# Redesigning a minibinder against a CobQ/CobB/MinD/ParA domain protein

The target is a CobQ/CobB/MinD/ParA nucleotide binding domain-containing protein from Bacteroidota.

Target sequence: MNTIIAIWHSGGKGKSGTILALANLLLSQYPNPNVIHSSKDVNNLSVDFSLIIEINGKTIALESLGDPNTGLEKRIDEIVKKHNPNLIFCTCRTRGETVHAVEKNTKKHNYDIIWTSTYQVNQNHIRANQIKAEHLLDLSVQLGLI

Starting binder: SAYDDFMRGVRVLRALAEGSPNDDEDELRIIGSLLAEVAATMEEAERDPEYAEQLERNARALLNDALWLVRRRNQ

A model of the two together, with the target as the first chain:
């Protein structure tokens, strides 16, 4: 079953840093993926990137920008229509337009949804984002999504 | 109640994390932060019926993350 894993939290709470850590982790664990689309240089990714890769026959999309008034509903819809990913990682806020954008796409395209969040720590945010990315990769592998 | 169930999980995972011989202080701190956020999230869910279901889902995800990290530390 195709799946969306949505990283859900209020603004400025590490969502972009977490999905960036995950993208870099995927590229390091699978060093020659088929890159279907990248909004930025895959060797120098930064926040608000869009990346679509193929690993082991699975199409995986990572859509970093999940803020209101950025067209998230349409961007996810277009990613699904164009690439039909097995797995989509995206970010969204806790309330309003972006949560609804994710919910509407999961229903419209018959995707499973996994809601997750970020780790709120007082220090060493880079380490926290890395550990979360490791969990997301482990979860995705265990569920057969990668 | 859902709150009470989550707090039982918090207490169990905190005890397991603190009793582990694994000395990675960053991981232990992260577990503590996750468990505190579970409690805070469930308190918010009681105060905000419109978003209670979403907040409970988030609290469950945080608790599962804490469980995952506790299990990994004990391998």
């Amino acid at each position: 079953m195709n799946t969306i894993i949505a990283i859900w939290h209020s603004g400025g709470k590490g969502k972009s840093g977490t999905i960036l850590a995950l993208a870099n982790l995927l590229l390091s664990q699978y060093p020659n993926p088929n890159v279907i689309h990248s909004s930025k240089d895959v060797n120098n990714l930064s926040v608000d990137f869009s990346l679509i890769i193929e690993i082991n026959g699975k199409t995986i999309a990572l859509e970093s920008l999940g803020d209101p008034n950025t067209g998230l509903e349409k961007r996810i819809d277009e990613i699904v229509k164009k690439h039909n990913p097995n797995l989509i990682f995206c970010t969204c806020r806790t309330r309003g337009e972006t949560v609804h954008a994710v919910e509407k796409n999961t229903k419209k395209h018959n995707y499973d949804i996994i809601w997750t969040s970020t780790y709120q720590v007082n220090q060493n945010h880079i380490r926290a984002n890395q550990i979360k990315a490791e969990h997301l990769l482990d979860l995705s592998v265990q569920l057969g999504l990668i | 109640s859902a709150y009470d169930d989550f707090m039982r999980g918090v207490r169990v995972l905190r005890a397991l994390a603190e009793g582990s011989p694994n000395d990675d202080e960053d991981e232990l701190r992260i577990i503590g932060s996750l468990l505190a956020e579970v409690a805070a999230t469930m308190e918010e869910a009681e105060r905000d019926p419109e978003y209670a279901e979403q907040l409970e889902r988030n609290a469950r995800a945080l608790l599962n993350d804490a469980l995952w990290l506790v299990r990994r530390r004990n391998q």

Every structure and binding verdict here comes from prediction, not measurement.

## 1. E37Y, W68A

As for E37Y with W68A, the binder is predicted to bind far worse. In the starting design, E37 hydrogen-bonds to target H9, while W68 lies against target E134, H135 and D138 and hydrogen-bonds to D138. Alanine cannot replace that ring, a plausible cost, but the mutant has no reliable placement to inspect. The start remains the working design.

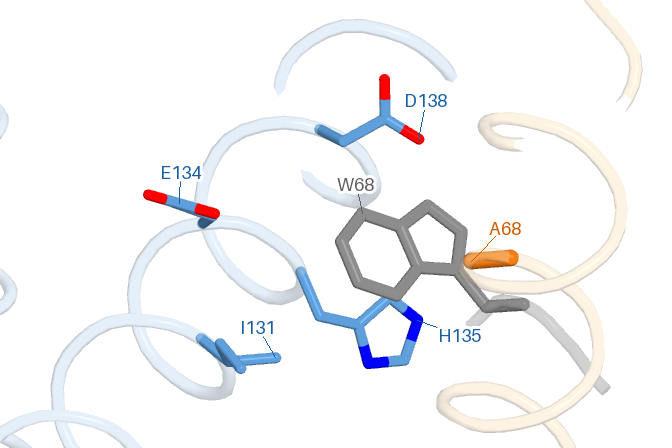
W68A, laid onto the earlier pose, with the old side chain gray, the new one orange and target I131, E134, H135 and D138 blue. Here and below, any dashes link polar atoms that lie close in one sampled model; a bond that most other predictions lack is treated as absent in the text.

## 2. L34I, A61I, L62K

The L34I, A61I, L62K mutant binds worse in the model. On helix 2, I34 keeps leucine's contact with target Y119. On helix 3, I61 and K62 rest against target T116 and S117, which their predecessors only graze. Binder R29 leaves target Q123, but the contacts do not clearly explain the decline.

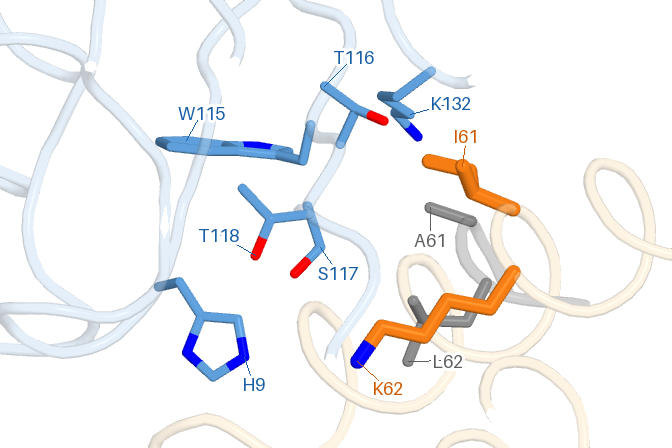
A61I and L62K near target W115, T116, S117 and T118.

## 3. L34Y, Y51Q

For L34Y with Y51Q, predicted binding is far lower. L34 sits against target Y119, whereas Y34 only brushes it, suggesting that the larger ring fits poorly. In the binder's loop, Q51 also gives up most of tyrosine's contact with target R95.

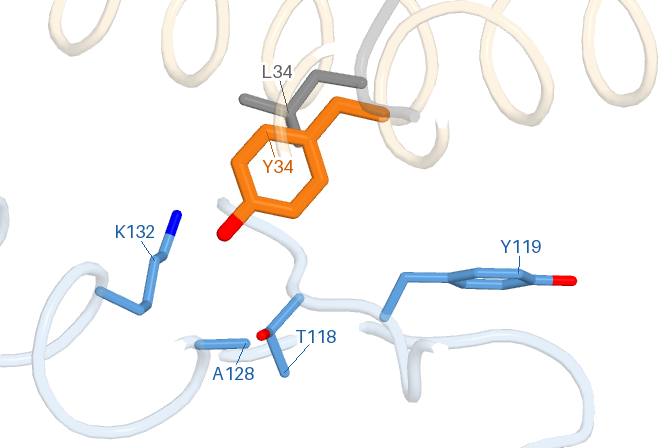
L34Y among target T118, Y119, A128 and K132.

## 4. R29E, Y51D, L62K

With R29E, Y51D and L62K, the binder ends up binding far better in the prediction. R29 leans on target Q123; E29 instead meets target V121 and hydrogen-bonds to the backbone and side chain of N122. D51 has no stable contact, and K62 only grazes target S117. A carboxylate accepts hydrogen bonds that arginine's side chain cannot, so it may suit this target loop, though no swap is isolated. This becomes the working design.

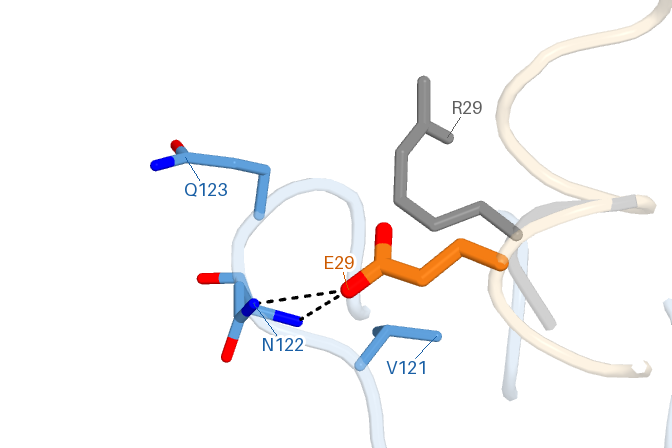
R29E beside target V121, N122 and Q123.

## 5. F6V, S33N, N64S

The F6V, S33N, N64S mutant is predicted to bind about the same. N33 preserves serine's hydrogen bond to the backbone of target Q120. Position 6, on helix 1, stays off the interface, and S64 only skims target H135. These swaps are not kept.

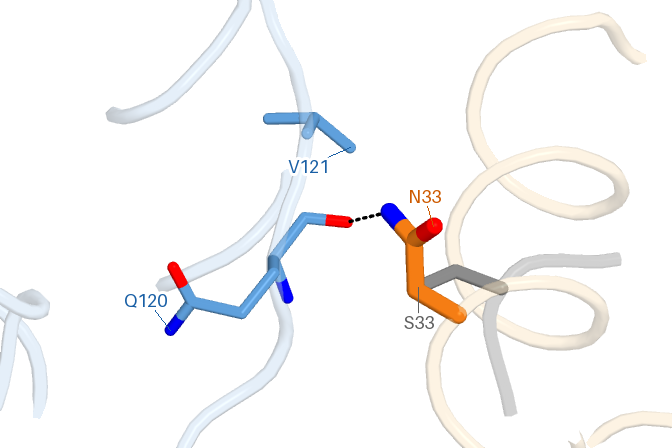
S33N beside target Q120 and V121.

## 6. E27Q, S33N, L34W

For E27Q, S33N and L34W, computed binding is far lower, and no trustworthy complex emerges. E27Q removes the charge that pairs with target R127, and L34W adds a bulky ring where leucine meets target Y119. Since mutant 5 tolerates S33N, these two are the likelier causes.

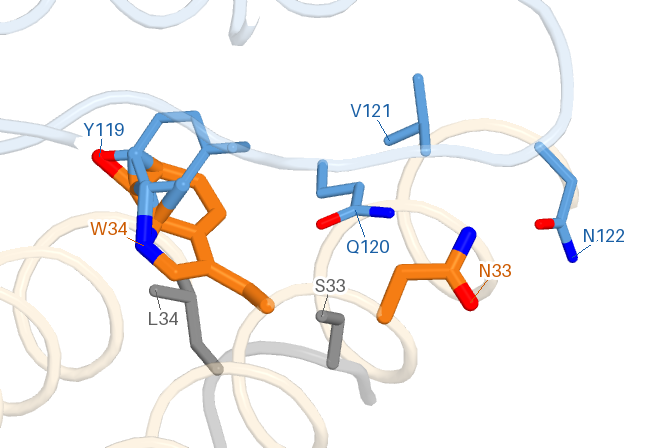
S33N and L34W with target Y119, Q120, V121 and N122.

## 7. E27Y, E37D, L69M

As for E27Y, E37D and L69M, the binder is expected to bind much worse. Y27 trades a salt bridge with target R127 for packing against I131. The shorter D37 loses a faint contact with target Q120, and binder S33 loses its hydrogen bond there. M69 reaches target Y119 as well as I131, apparently without offsetting the polar losses.

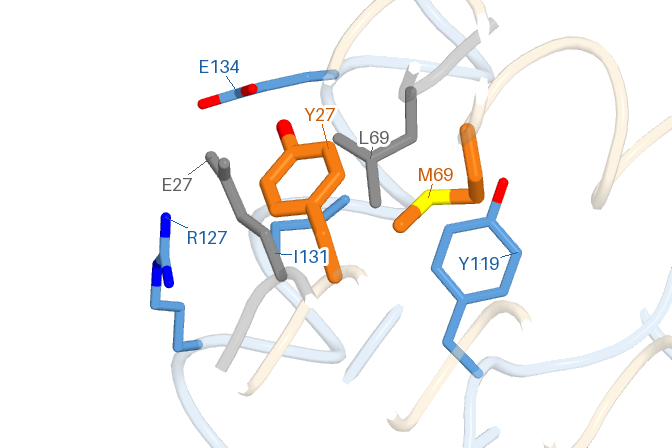
E27Y and L69M with target Y119, R127, I131 and E134.

## 8. S33V, L34F

The S33V, L34F mutant binds far worse in the model. Valine has no hydroxyl, so the hydrogen bond to the backbone of target Q120 disappears. F34 still meets target Y119, but binder D26 and E27 lose contacts with target R127, perhaps because helix 2 seats differently.

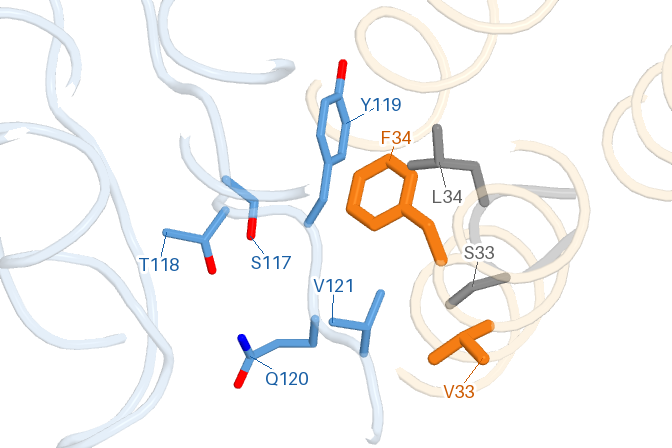
L34F and S33V near target T118, Y119, Q120 and V121.

## 9. D24A, E29K, L34M

For D24A, E29K and L34M, predicted binding is lower. A24 cannot keep the binder loop's salt bridge to target R127, and K29 gives up glutamate's hold on target V121 and N122. M34 stays against target Y119, so the missing acids seem the likelier explanation.

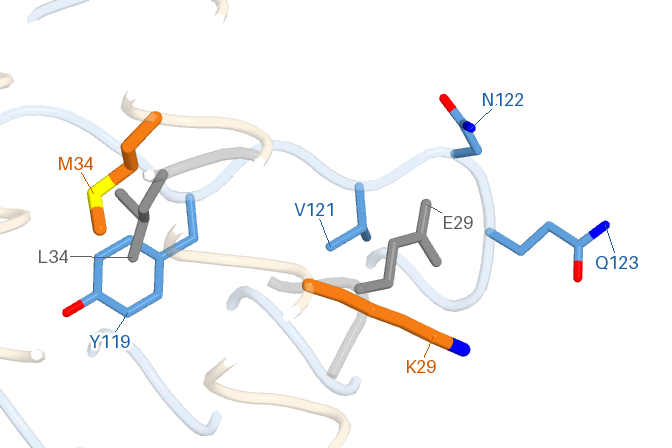
E29K and L34M with target Y119, V121, N122 and Q123.

## 10. D24E, S33H, W68H

With D24E, S33H and W68H, the binder ends up far weaker in the prediction, and its pose moves. E24 loses target R127 despite retaining the charge. H33 touches target Q120 without serine's hydrogen bond, and the smaller H68 ring leaves the target helix that tryptophan covers. Any of these could contribute.

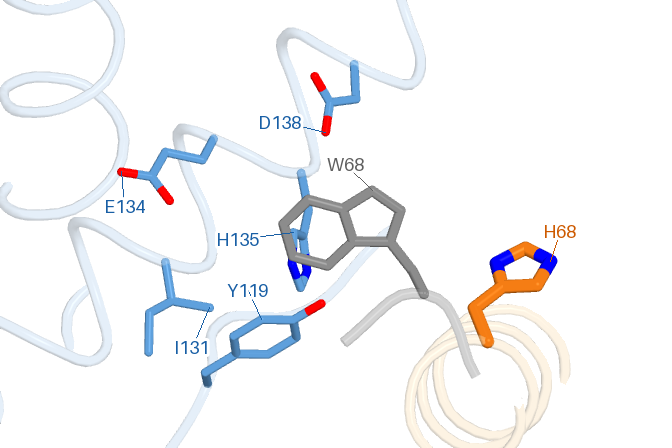
W68H near target E134, H135 and D138.

## 11. A40D, Q54N, L69V

The A40D, Q54N, L69V mutant is predicted to bind better. On helix 3, N54 hydrogen-bonds to the backbone of target T94, where Q54 has no lasting partner, and V69 meets target Y119 rather than I131. Position 40 stays out of contact. Binder E37 regains its hydrogen bond to target H9, and together the gains appear to outweigh losing the bridge from E27 to target R127. This becomes the working design.

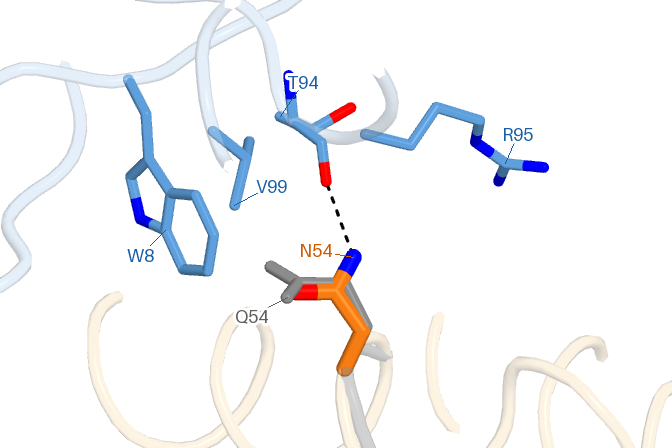
Q54N near target W8, T94, R95 and V99, with the old binder laid onto the new pose.

## 12. I30T, L34F

For I30T with L34F, modelled binding is far lower, with no dependable placement. I30 normally nestles against target Y119, V121 and A128, and L34 also meets Y119. A polar threonine and a larger ring probably disrupt this hydrophobic cluster.

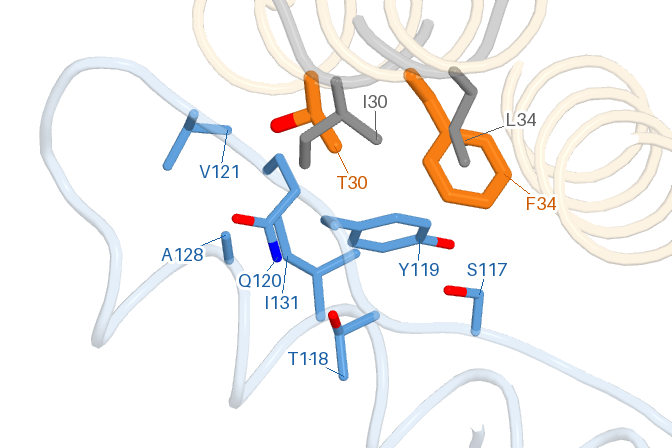
I30T and L34F with target Y119, V121, A128 and I131.

## 13. N22S, S33N

As for N22S with S33N, the binder is predicted to bind better. Loop position 22 has no lasting contact either way, and N33 keeps the hydrogen bond to the backbone of target Q120. Binder D65 gains packing against target T116, but the cause is unclear, especially as mutant 5 carries S33N without benefit. Both swaps enter the working design.

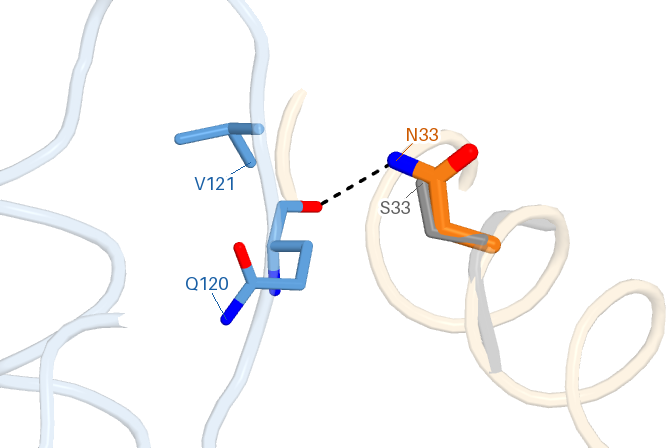
S33N next to target Q120 and V121.

## 14. E37H, N58F, D65Q

The E37H, N58F, D65Q mutant is computed to bind far worse and cannot be placed reliably. D65 hydrogen-bonds to target T116 and the S117 backbone while pairing with K132, a network that a longer, neutral glutamine probably cannot maintain. Changing binder E37 and N58, which meet target H9 and W8 respectively, may also hurt.

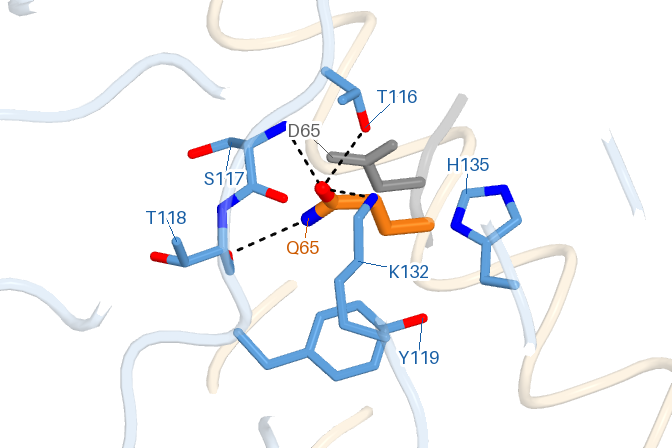
D65Q among target T116, S117, Y119, K132 and H135.

## 15. E27Y, N33Q, D51Y

For E27Y, N33Q and D51Y, expected binding is much lower. Y27 packs more closely against target I131, and Y51 exchanges a salt bridge with target R95 for packing there and hydrogen bonds to the G96 backbone and H100. However, binder Q33 and N54 lose their bonds to the target backbone, which may matter more.

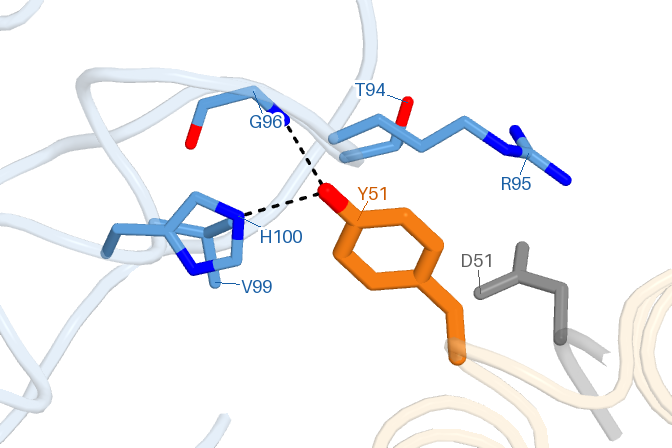
D51Y near target T94, R95, G96 and H100.

## 16. E27L, D48N, N64S

With E27L, D48N and N64S, the binder ends up binding far worse in the model. L27 settles against target I131, which E27 only brushes, while positions 48 and 64 remain without stable partners. The damage may be indirect: binder A61 leaves target W115, and D65 loses contacts with target T116 and S117.

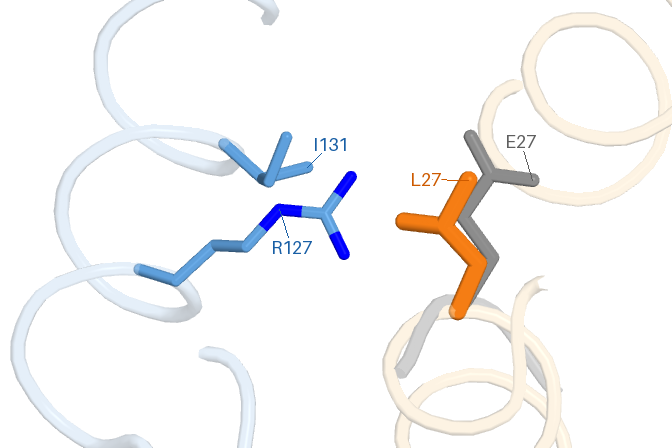
E27L beside target R127 and I131.

## 17. E29R, N33A, K62L

The E29R, N33A, K62L mutant is predicted to bind far worse. R29 rests on target V121 and Q123 but lacks glutamate's bonds to N122. A33 loses the bond to the backbone of target Q120, and L62 leaves target S117. Weaker polar anchoring along this target loop is a likely reason.

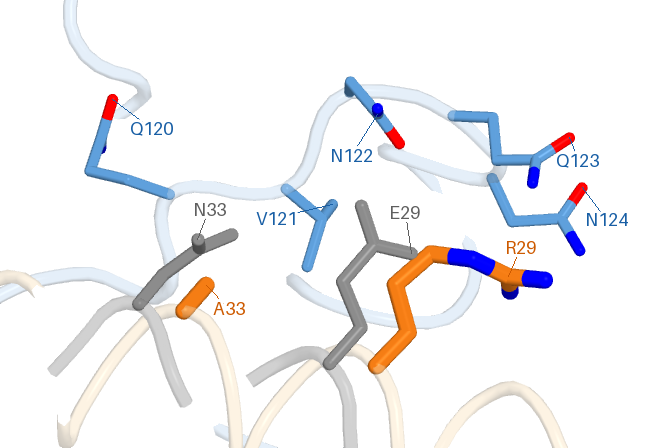
E29R and N33A along target Q120, V121, N122 and Q123.

## What this target wants

The best design is mutant 13, predicted to bind far better than the start. It carries N22S, R29E, S33N, A40D, Y51D, Q54N, L62K and L69V.

Final binder: SAYDDFMRGVRVLRALAEGSPSDDEDELEIIGNLLAEVADTMEEAERDPEDAENLERNARAKLNDALWVVRRRNQ

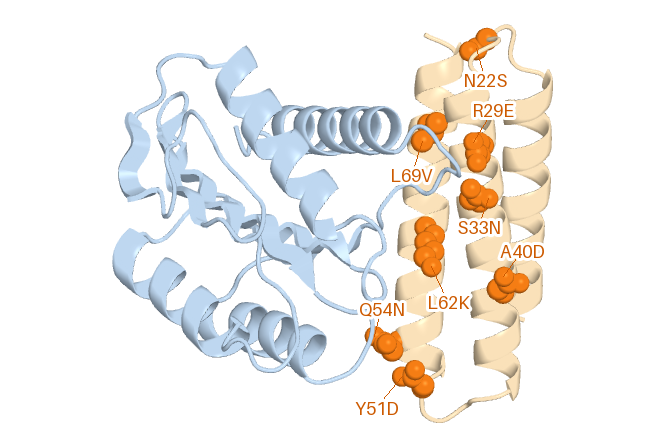
The final complex, with the target pale blue, the binder pale orange and side chains that differ from the start as orange spheres.

Every mutant combines swaps, so preferences at single positions are inferences. Along the target loop from S117 to N122, the predictions favor hydrogen-bonding side chains: glutamate at binder position 29, asparagine or serine at 33, and aspartate at 65, which also pairs with target K132. Around target Y119 they favor aliphatic residues, namely binder I30, L34 and V69, while W68 supplies a broad ring against the target helix at E134, H135 and D138.

At the edges, the favored design offers acids to target arginines: D24 and D26 to R127, and E44 and D51 to R95. Binder E37 and N54 add hydrogen bonds to target H9 and T94.

The predictions disfavor aromatics at binder position 34, positive charge at 29, smaller residues at 68, and side chains at 33 that lose the backbone bond. Every mutant replacing E27 also fares poorly, even after its salt bridge is gone. Extra packing is generally a poor predicted trade when established hydrogen bonds are lost with it.